The target is ABC-three component system middle component 2, from *Clostridium*.

Target sequence: MNSIFNSPFEVSLRVLLILENSNGLLYSSDMLAAIDFMAVYGQDFGISDNNMHGNNLFKYSEFATRRELTKEATRNLVLKDLISVDCGQNGFTYTITTIGIQYCSSLKSDYANCYREMVTKVLNYIEDMSEKKVLNLINEHSIRSLRKGGN

Starting binder: SDKEFEEILKEVEEIFKVVGQLEKKYKKEKDPFMKEFIIDIMELALFELEIRIEKLEKLSDDDDDDEDVVDKAYMEFYEMAKAVEQKAKEN

The two are predicted to dock like this:
């Protein structure tokens, strides 16, 4: 596993870019982790011709770790006032602040632009799906991956 | 407080370690696309580092030993920021 792709700063950068594209919609940290996973591995879901980080045989086993990193990323981004948190009956959801949008305007790398494009595709793909349905979709792909790998 | 200062200093030291790790990965990376991503990550880590050093500075409150720690942290931060800026220009 490439440690660069699992660092909290890496995940923070990608979460910020997801929320830049969300048009003010509120997402939980689990939904953010799911969107990120589908954006990076869009080929697995039929959204893209290739996976941004290549083909990682252990990607589905790493999803639980990515959910935890995403929780840490959202906490750090809130502390930096790059995103804000809403606390409702269903838990915490997040949206980008004006400061966060301004920070994202400085992110002009080919990677950042590619990731923005993947987020747009993912958001269109899941447009009518609940968080539960999105997480179930990832779990279904995880089960298929285990069957293909055998034991 | 002395506890708060030490806690933030520990966070500062951890971020310095992360940036050092990212610099090593940058040197080994052959793909310019991935090199740009590593630069973006280092820049965000430096942003978070600067915020924490500013907090240490406020907590130092004319304590000579604490001010020396803050000065050293700013010097190291400046050196890292300059190195990252140079990598961005080269890539």
């Amino acid at each position: 596993m490439n440690s660069i792709f699992n660092s909290p700063f890496e995940v923070s950068l990608r979460v910020l870019l997801i929320l830049e594209n969300s048009n003010g919609l509120l997402y939980s940290s689990d939904m953010l982790a799911a969107i990120d996973f589908m954006a990076v591995y869009g080929q697995d879901f039929g959204i893209s011709d290739n996976n941004m980080h290549g083909n990682n045989l252990f990607k589905y086993s790493e999803f639980a770790t990515r959910r935890e990193l995403t929780k840490e990323a959202t906490r750090n981004l809130v502390l930096k006032d790059l995103i804000s948190v809403d606390c409702g009956q269903n838990g915490f959801t997040y949206t980008i602040t004006t400061i966060g949008i301004q920070y994202c305007s400085s992110l002009k790398s080919d990677y950042a632009n590619c990731y923005r494009e993947m987020v747009t595709k993912v958001l269109n793909y899941i447009e009518d799906m609940s968080e539960k349905k999105v997480l179930n979709l990832i779990n279904e792909h995880s089960i298929r991956s285990l069957r293909k790998g055998g034991n | 407080s002395d506890k708060e200062f030490e806690e933030i200093l520990k966070e500062v030291e951890e971020i310095f370690k992360v940036v050092g790790q990212l610099e090593k990965k940058y040197k080994k990376e052959k793909d310019p696309f991935m090199k740009e991503f590593i630069i973006d990550i280092m820049e965000l880590a430096l942003f978070e580092l600067e915020i924490r050093i500013e907090k240490l500075e406020k907590l130092s409150d004319d304590d000579d030993d604490d001010e020396d720690v803050v000065d050293k942290a700013y010097m190291e931060f400046y050196e890292m920021a300059k190195a990252v800026e140079q990598k961005a220009k080269e890539n």

Every structure and binding outcome here comes from computation rather than experiment.

## Mutant 1: F33Y/E43M

F33Y/E43M is expected to be a weaker binder than the starting design. In the binder's second helix, Phe33 rests against target Met52, Asp110, Tyr111 and Cys114, while Glu43 only grazes target Tyr103. The mutant cannot be placed reliably, so either swap could be responsible.

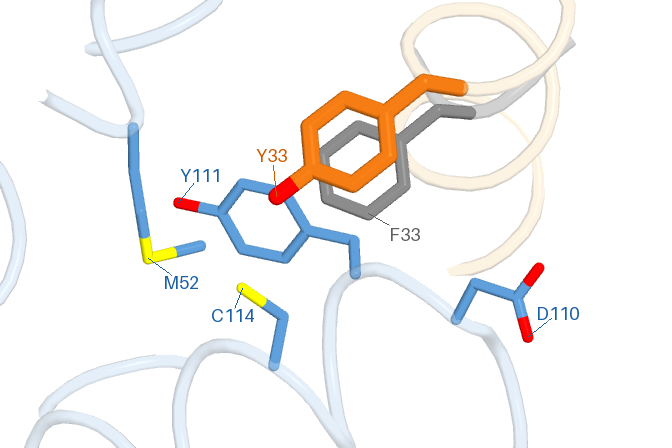
F33Y by target Met52, Asp110, Tyr111 and Cys114, with the old side chain gray, the new one orange and target residues blue. The close-ups each come from a single predicted structure, whose polar contacts are dashed; the text follows the consensus of the predictions, so the two can differ.

## Mutant 2: E36R/F37T

E36R/F37T comes out behind the start in the prediction. Binder Glu36 hydrogen-bonds to the backbone of target Asp110, and Phe37 covers target Glu10, Leu13 and Tyr111. Arginine would relieve the like-charge pairing with Asp110 but might sacrifice the hydrogen bond, and threonine covers less surface. No dependable complex emerges to check this.

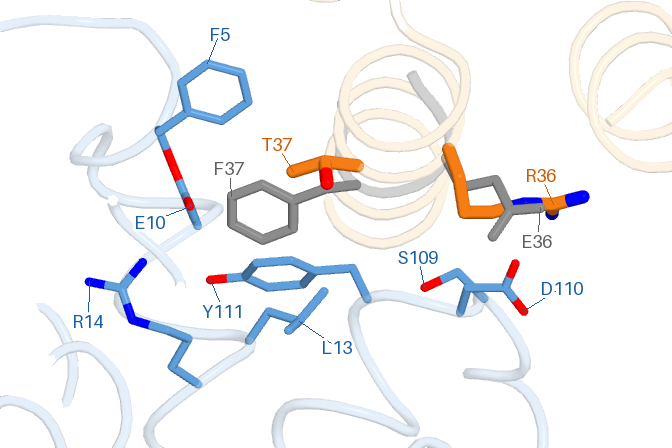
E36R/F37T near target Glu10, Leu13, Asp110 and Tyr111.

## Mutant 3: L22M/F37I

The prediction puts L22M/F37I behind the start. Leu22, in the binder's first helix, has no lasting target contact. Isoleucine may fit poorly against target Glu10 and Tyr111 where Phe37 lay, though the binding arrangement is uncertain.

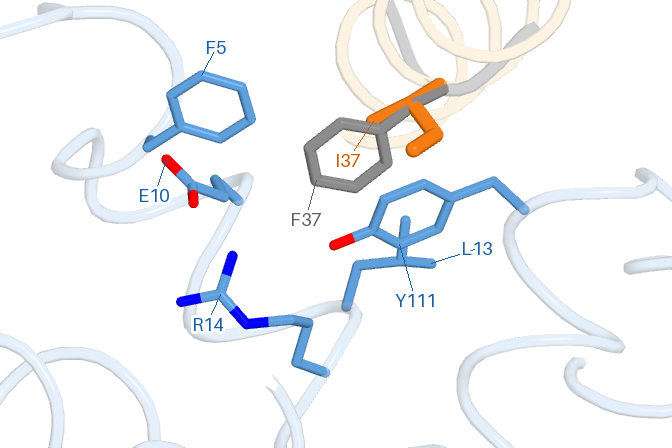
F37I, overlaid on the earlier pose, near target Glu10, Leu13 and Tyr111.

## Mutant 4: F33L/D40Y

A weaker binder than the start is expected from F33L/D40Y. Leucine removes the ring beside target Met52 and Tyr111, and bulky tyrosine replaces the aspartate that hydrogen-bonds to target loop residue Ser109. Either could hurt, and the mutant's position is unresolved.

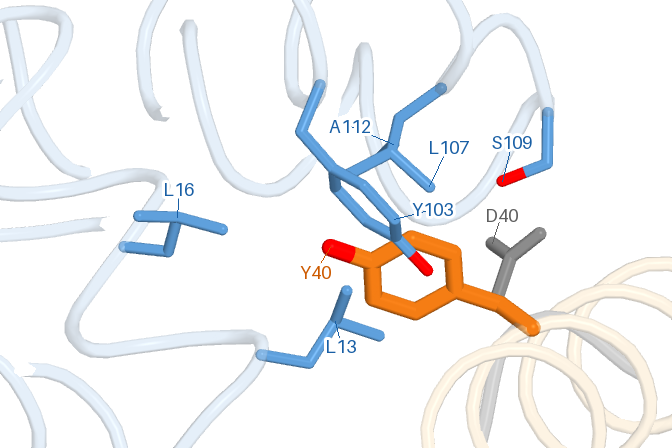
D40Y, overlaid on the earlier pose, near target Leu13, Leu107 and Ser109.

## Mutant 5: V18M/I38Y

V18M/I38Y also falls behind the start in the prediction. Binder Val18 leans on target Phe9, whereas Ile38 makes no consistent contact. Larger side chains might crowd the interface or the binder's own helices, but there is no trustworthy complex to inspect.

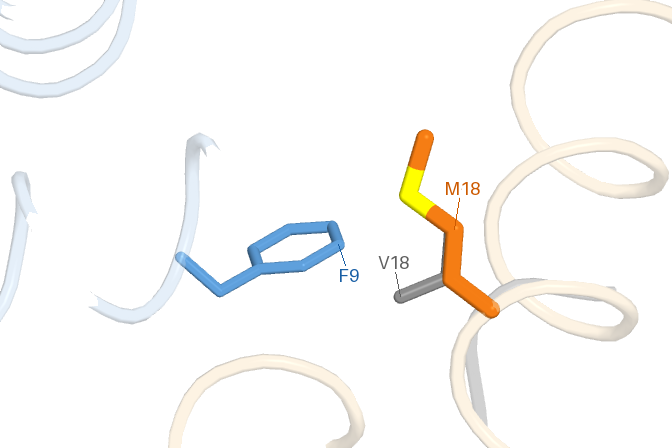
V18M beside target Phe9.

## Mutant 6: E48I/D68K

E48I/D68K is expected to be a stronger binder than the start and becomes the current lead. Binder Glu48 touches target Phe9 and forms a salt bridge with target Lys80. Ile48 gives up the bridge but touches both, and binder Arg52 now also lies against Lys80. A hydrocarbon side chain plausibly suits the aromatic ring and lysine's aliphatic stem. Position 68, in the third helix, makes no steady contact either way, though its contribution is not isolated.

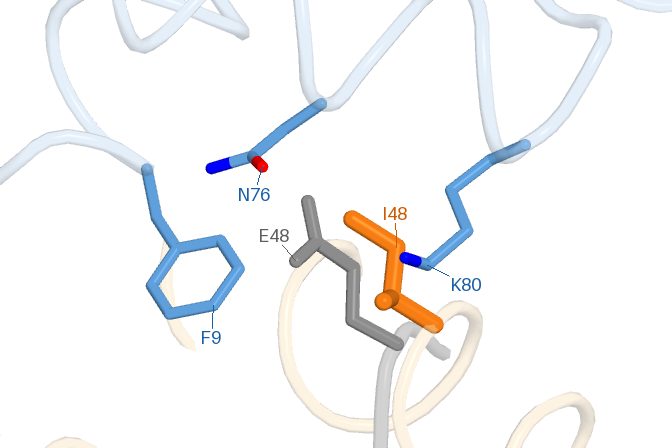
E48I with target Phe9, Asn76 and Lys80.

## Mutant 7: M34F/F37K

M34F/F37K comes out ahead in the prediction and takes over as the current lead. Binder Met34 only brushes target Tyr111, whereas Phe34 meets target loop residue His53. Lys37 loses phenylalanine's contact with target Leu13, keeps Glu10 and Tyr111, and adds a salt bridge to Glu10. Lysine offers reach and charge that threonine and isoleucine lack, which may explain the contrast, but the credit could be shared with Phe34.

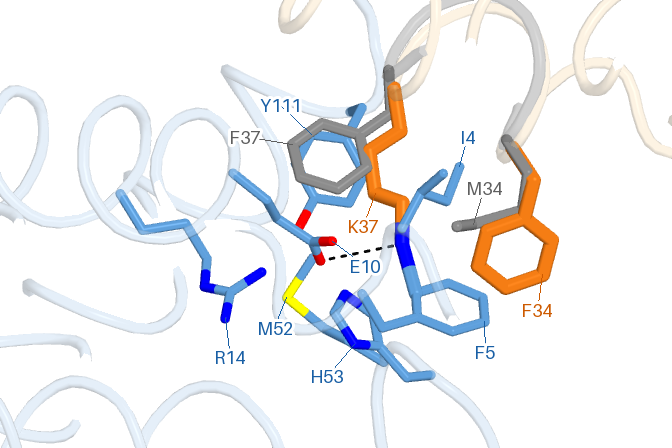
M34F/F37K near target Glu10, His53 and Tyr111.

## Mutant 8: F34M/L44A

F34M/L44A is expected to be a much weaker binder than the current lead. It removes the ring at target His53 and truncates binder Leu44, which nestles among target Ser12, Leu13, Leu16 and Tyr103. No reliable placement results. Since earlier designs dock with Met34, a cavity left by alanine is the likelier cause.

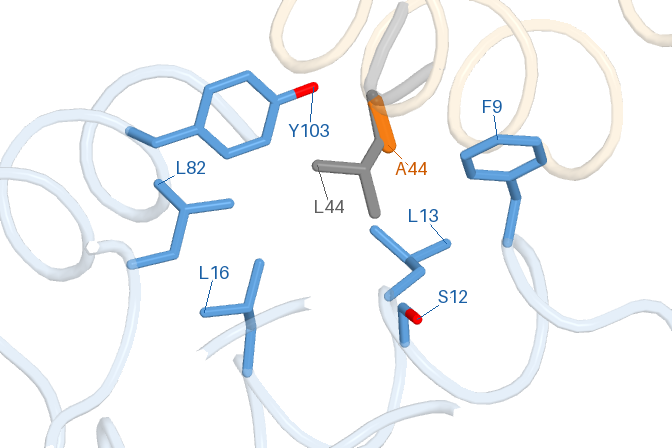
L44A, overlaid on the earlier pose, among target Ser12, Leu13, Leu16 and Tyr103.

## Mutant 9: F34L/I48L

In the prediction, F34L/I48L lands far behind the current lead. Binder Leu34 loses the contact with target His53, while Leu48 still touches target Phe9 and Lys80. Binder Asp40 also parts from target Leu107. This points toward the missing ring, although leucine's different branching at position 48 may matter too.

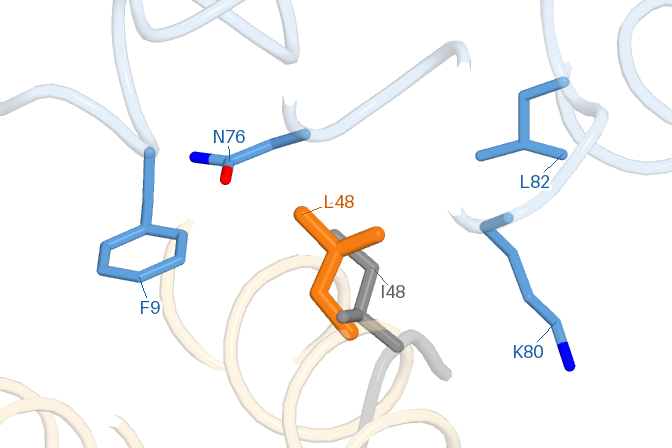
I48L with target Phe9, Lys80 and Leu82.

## Mutant 10: I38L/I41L

A much weaker binder than the current lead is expected with I38L/I41L. Position 38 stays out of steady contact, but Leu41 loses the hold Ile41 has on target Phe9 and Glu10. The binder shifts, separating its Ile15 from Phe9 and Asp40 from target Leu13, and breaking Lys37's salt bridge. Side-chain shape seems important, since both swaps preserve size and hydrophobicity.

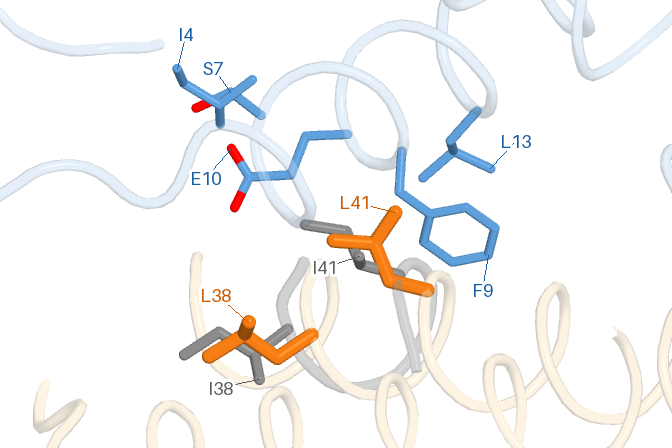
I38L/I41L near target Phe9, Glu10 and Leu13.

## Mutant 11: V18I/E43K

V18I/E43K moves ahead in the prediction and is carried forward as the current lead. Binder Ile18 keeps valine's contact with target Phe9, adding a carbon while retaining the branch near the backbone. Lys43 skims target Tyr103, as glutamate did, plus Ser106 and Leu107. Binder Leu44 gains Phe9, and a backbone hydrogen bond with Tyr103 passes from Leu44 to Asp40. A snugger fit around Phe9 may help, but neither swap is tested alone.

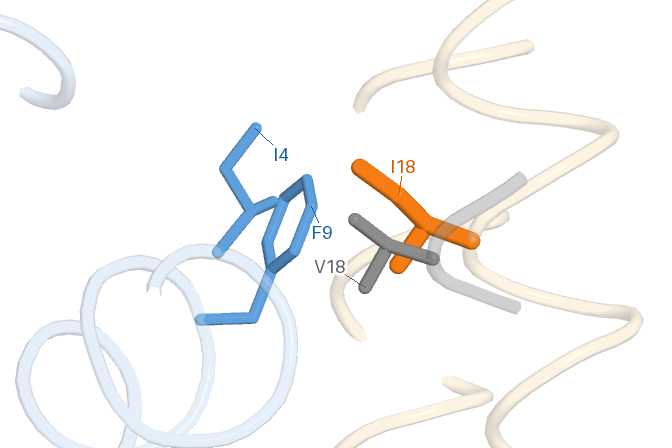
V18I with target Ile4 and Phe9.

## Mutant 12: L22M/K25M

L22M/K25M is expected to be a weaker binder than the current lead. In the binder's first helix, Met22 picks up a faint contact with target Ser7, and Met25 loses lysine's faint one with target Phe5. Binder Leu44 regains its backbone hydrogen bond to Tyr103 but leaves Phe9, so the cost may be indirect.

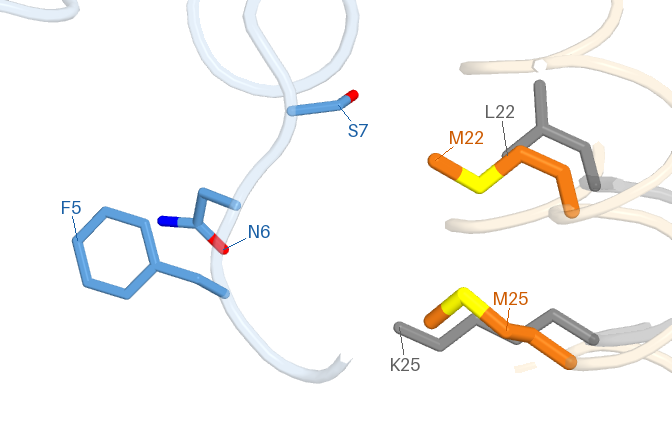
L22M/K25M near target Phe5, Asn6 and Ser7.

## Mutant 13: D40I/F47A

The prediction leaves D40I/F47A far behind the current lead. Binder Ile40 still touches target Leu13 and Leu107 but loses Asp40's hydrogen bonds with Ser109 and Tyr103. Ala47 touches target Lys80 instead of the hydrophobic patch of Leu82, Ile99 and Tyr103 that Phe47 covers. Binder Glu11 loses its salt bridge to Lys80, and Glu36 its backbone hydrogen bond with target Tyr111. New contacts from binder Ile48 and Ile51, to Asn76 and Lys80 respectively, apparently cannot compensate.

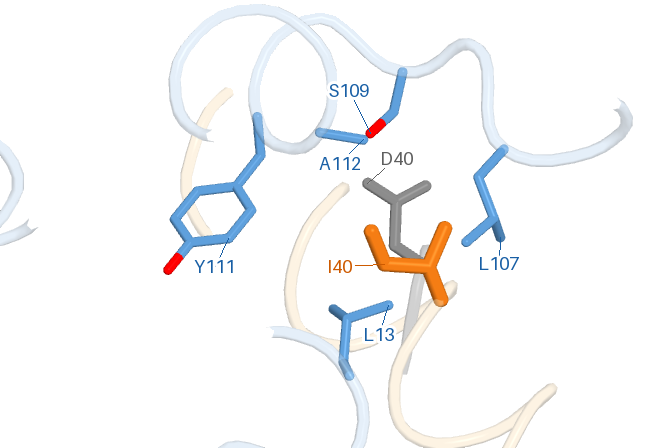
D40I near target Leu13, Leu107 and Ser109.

## Mutant 14: E11I/I18L

E11I/I18L is expected to be a far weaker binder than the current lead. Isoleucine cannot form binder Glu11's salt bridge with target Lys80, and leucine changes the shape facing target Phe9. Both are plausible causes, as no convincing complex is found.

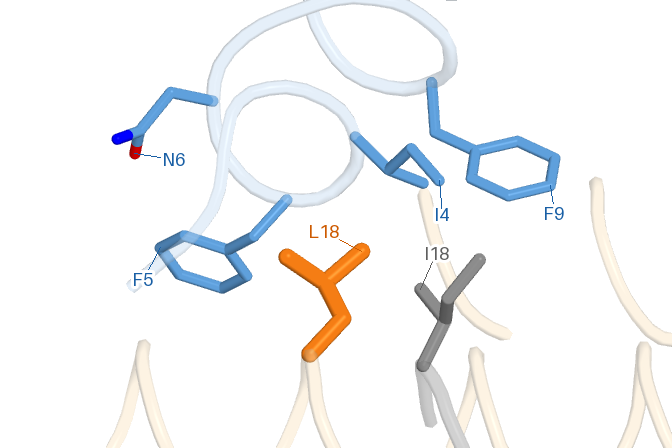
I18L, overlaid on the earlier pose, near target Phe5 and Phe9.

## Mutant 15: K43R/L44K

K43R/L44K comes out far behind the current lead in the prediction, with no settled binding arrangement. Arginine preserves the charge at peripheral position 43. Lysine at 44 would push a charge among target Phe9, Leu13, Leu16 and Tyr103, probably the more damaging change.

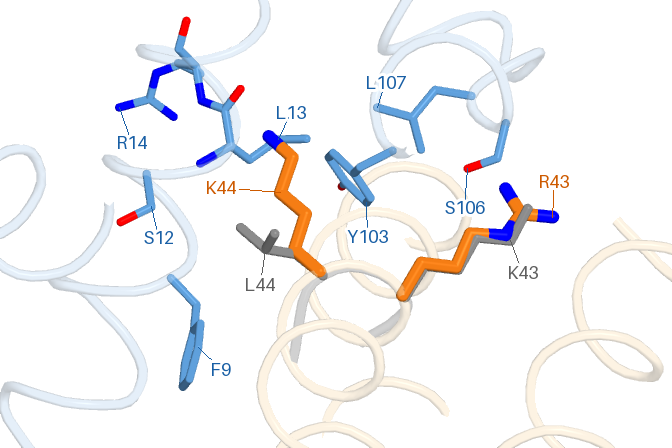
K43R/L44K, overlaid on the earlier pose, near target Phe9, Leu13 and Tyr103.

## What the target wants

The best design is mutant 11, carrying V18I/M34F/F37K/E43K/E48I/D68K. It is expected to be a much stronger binder than the start, and its interface is modelled with confidence.

Final sequence: SDKEFEEILKEVEEIFKIVGQLEKKYKKEKDPFFKEKIIDIMKLALFILEIRIEKLEKLSDDDDDDEKVVDKAYMEFYEMAKAVEQKAKEN

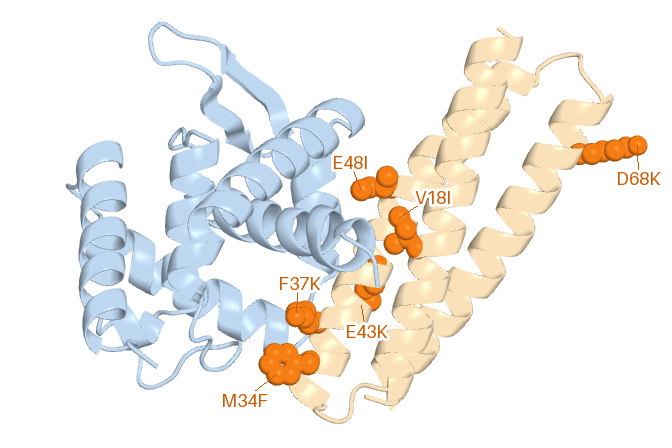
The final complex, with the target pale blue, the binder pale orange and changed side chains as orange spheres.

The predictions favor a hydrophobic center carried mostly by the binder's second helix. Binder Ile15, Ile18, Ile41, Leu44, Ala45 and Ile48 surround target Phe9, with Leu44 also reaching Leu13, Leu16 and Tyr103. Aromatic rings flank this center: binder Phe33 at target Met52 and Tyr111, Phe34 at His53, and Phe47 at Leu82, Ile99 and Tyr103.

They also favor matched polar partners: binder Lys37 with target Glu10, Glu11 with Lys80, Asp40 with Ser109, and Glu36 with the backbone of Asp110 and Tyr111.

Changes to avoid, judging from paired swaps only, are shrinking or charging Leu44, removing the flanking rings or polar partners, and replacing isoleucine with leucine at positions 18, 41 and 48.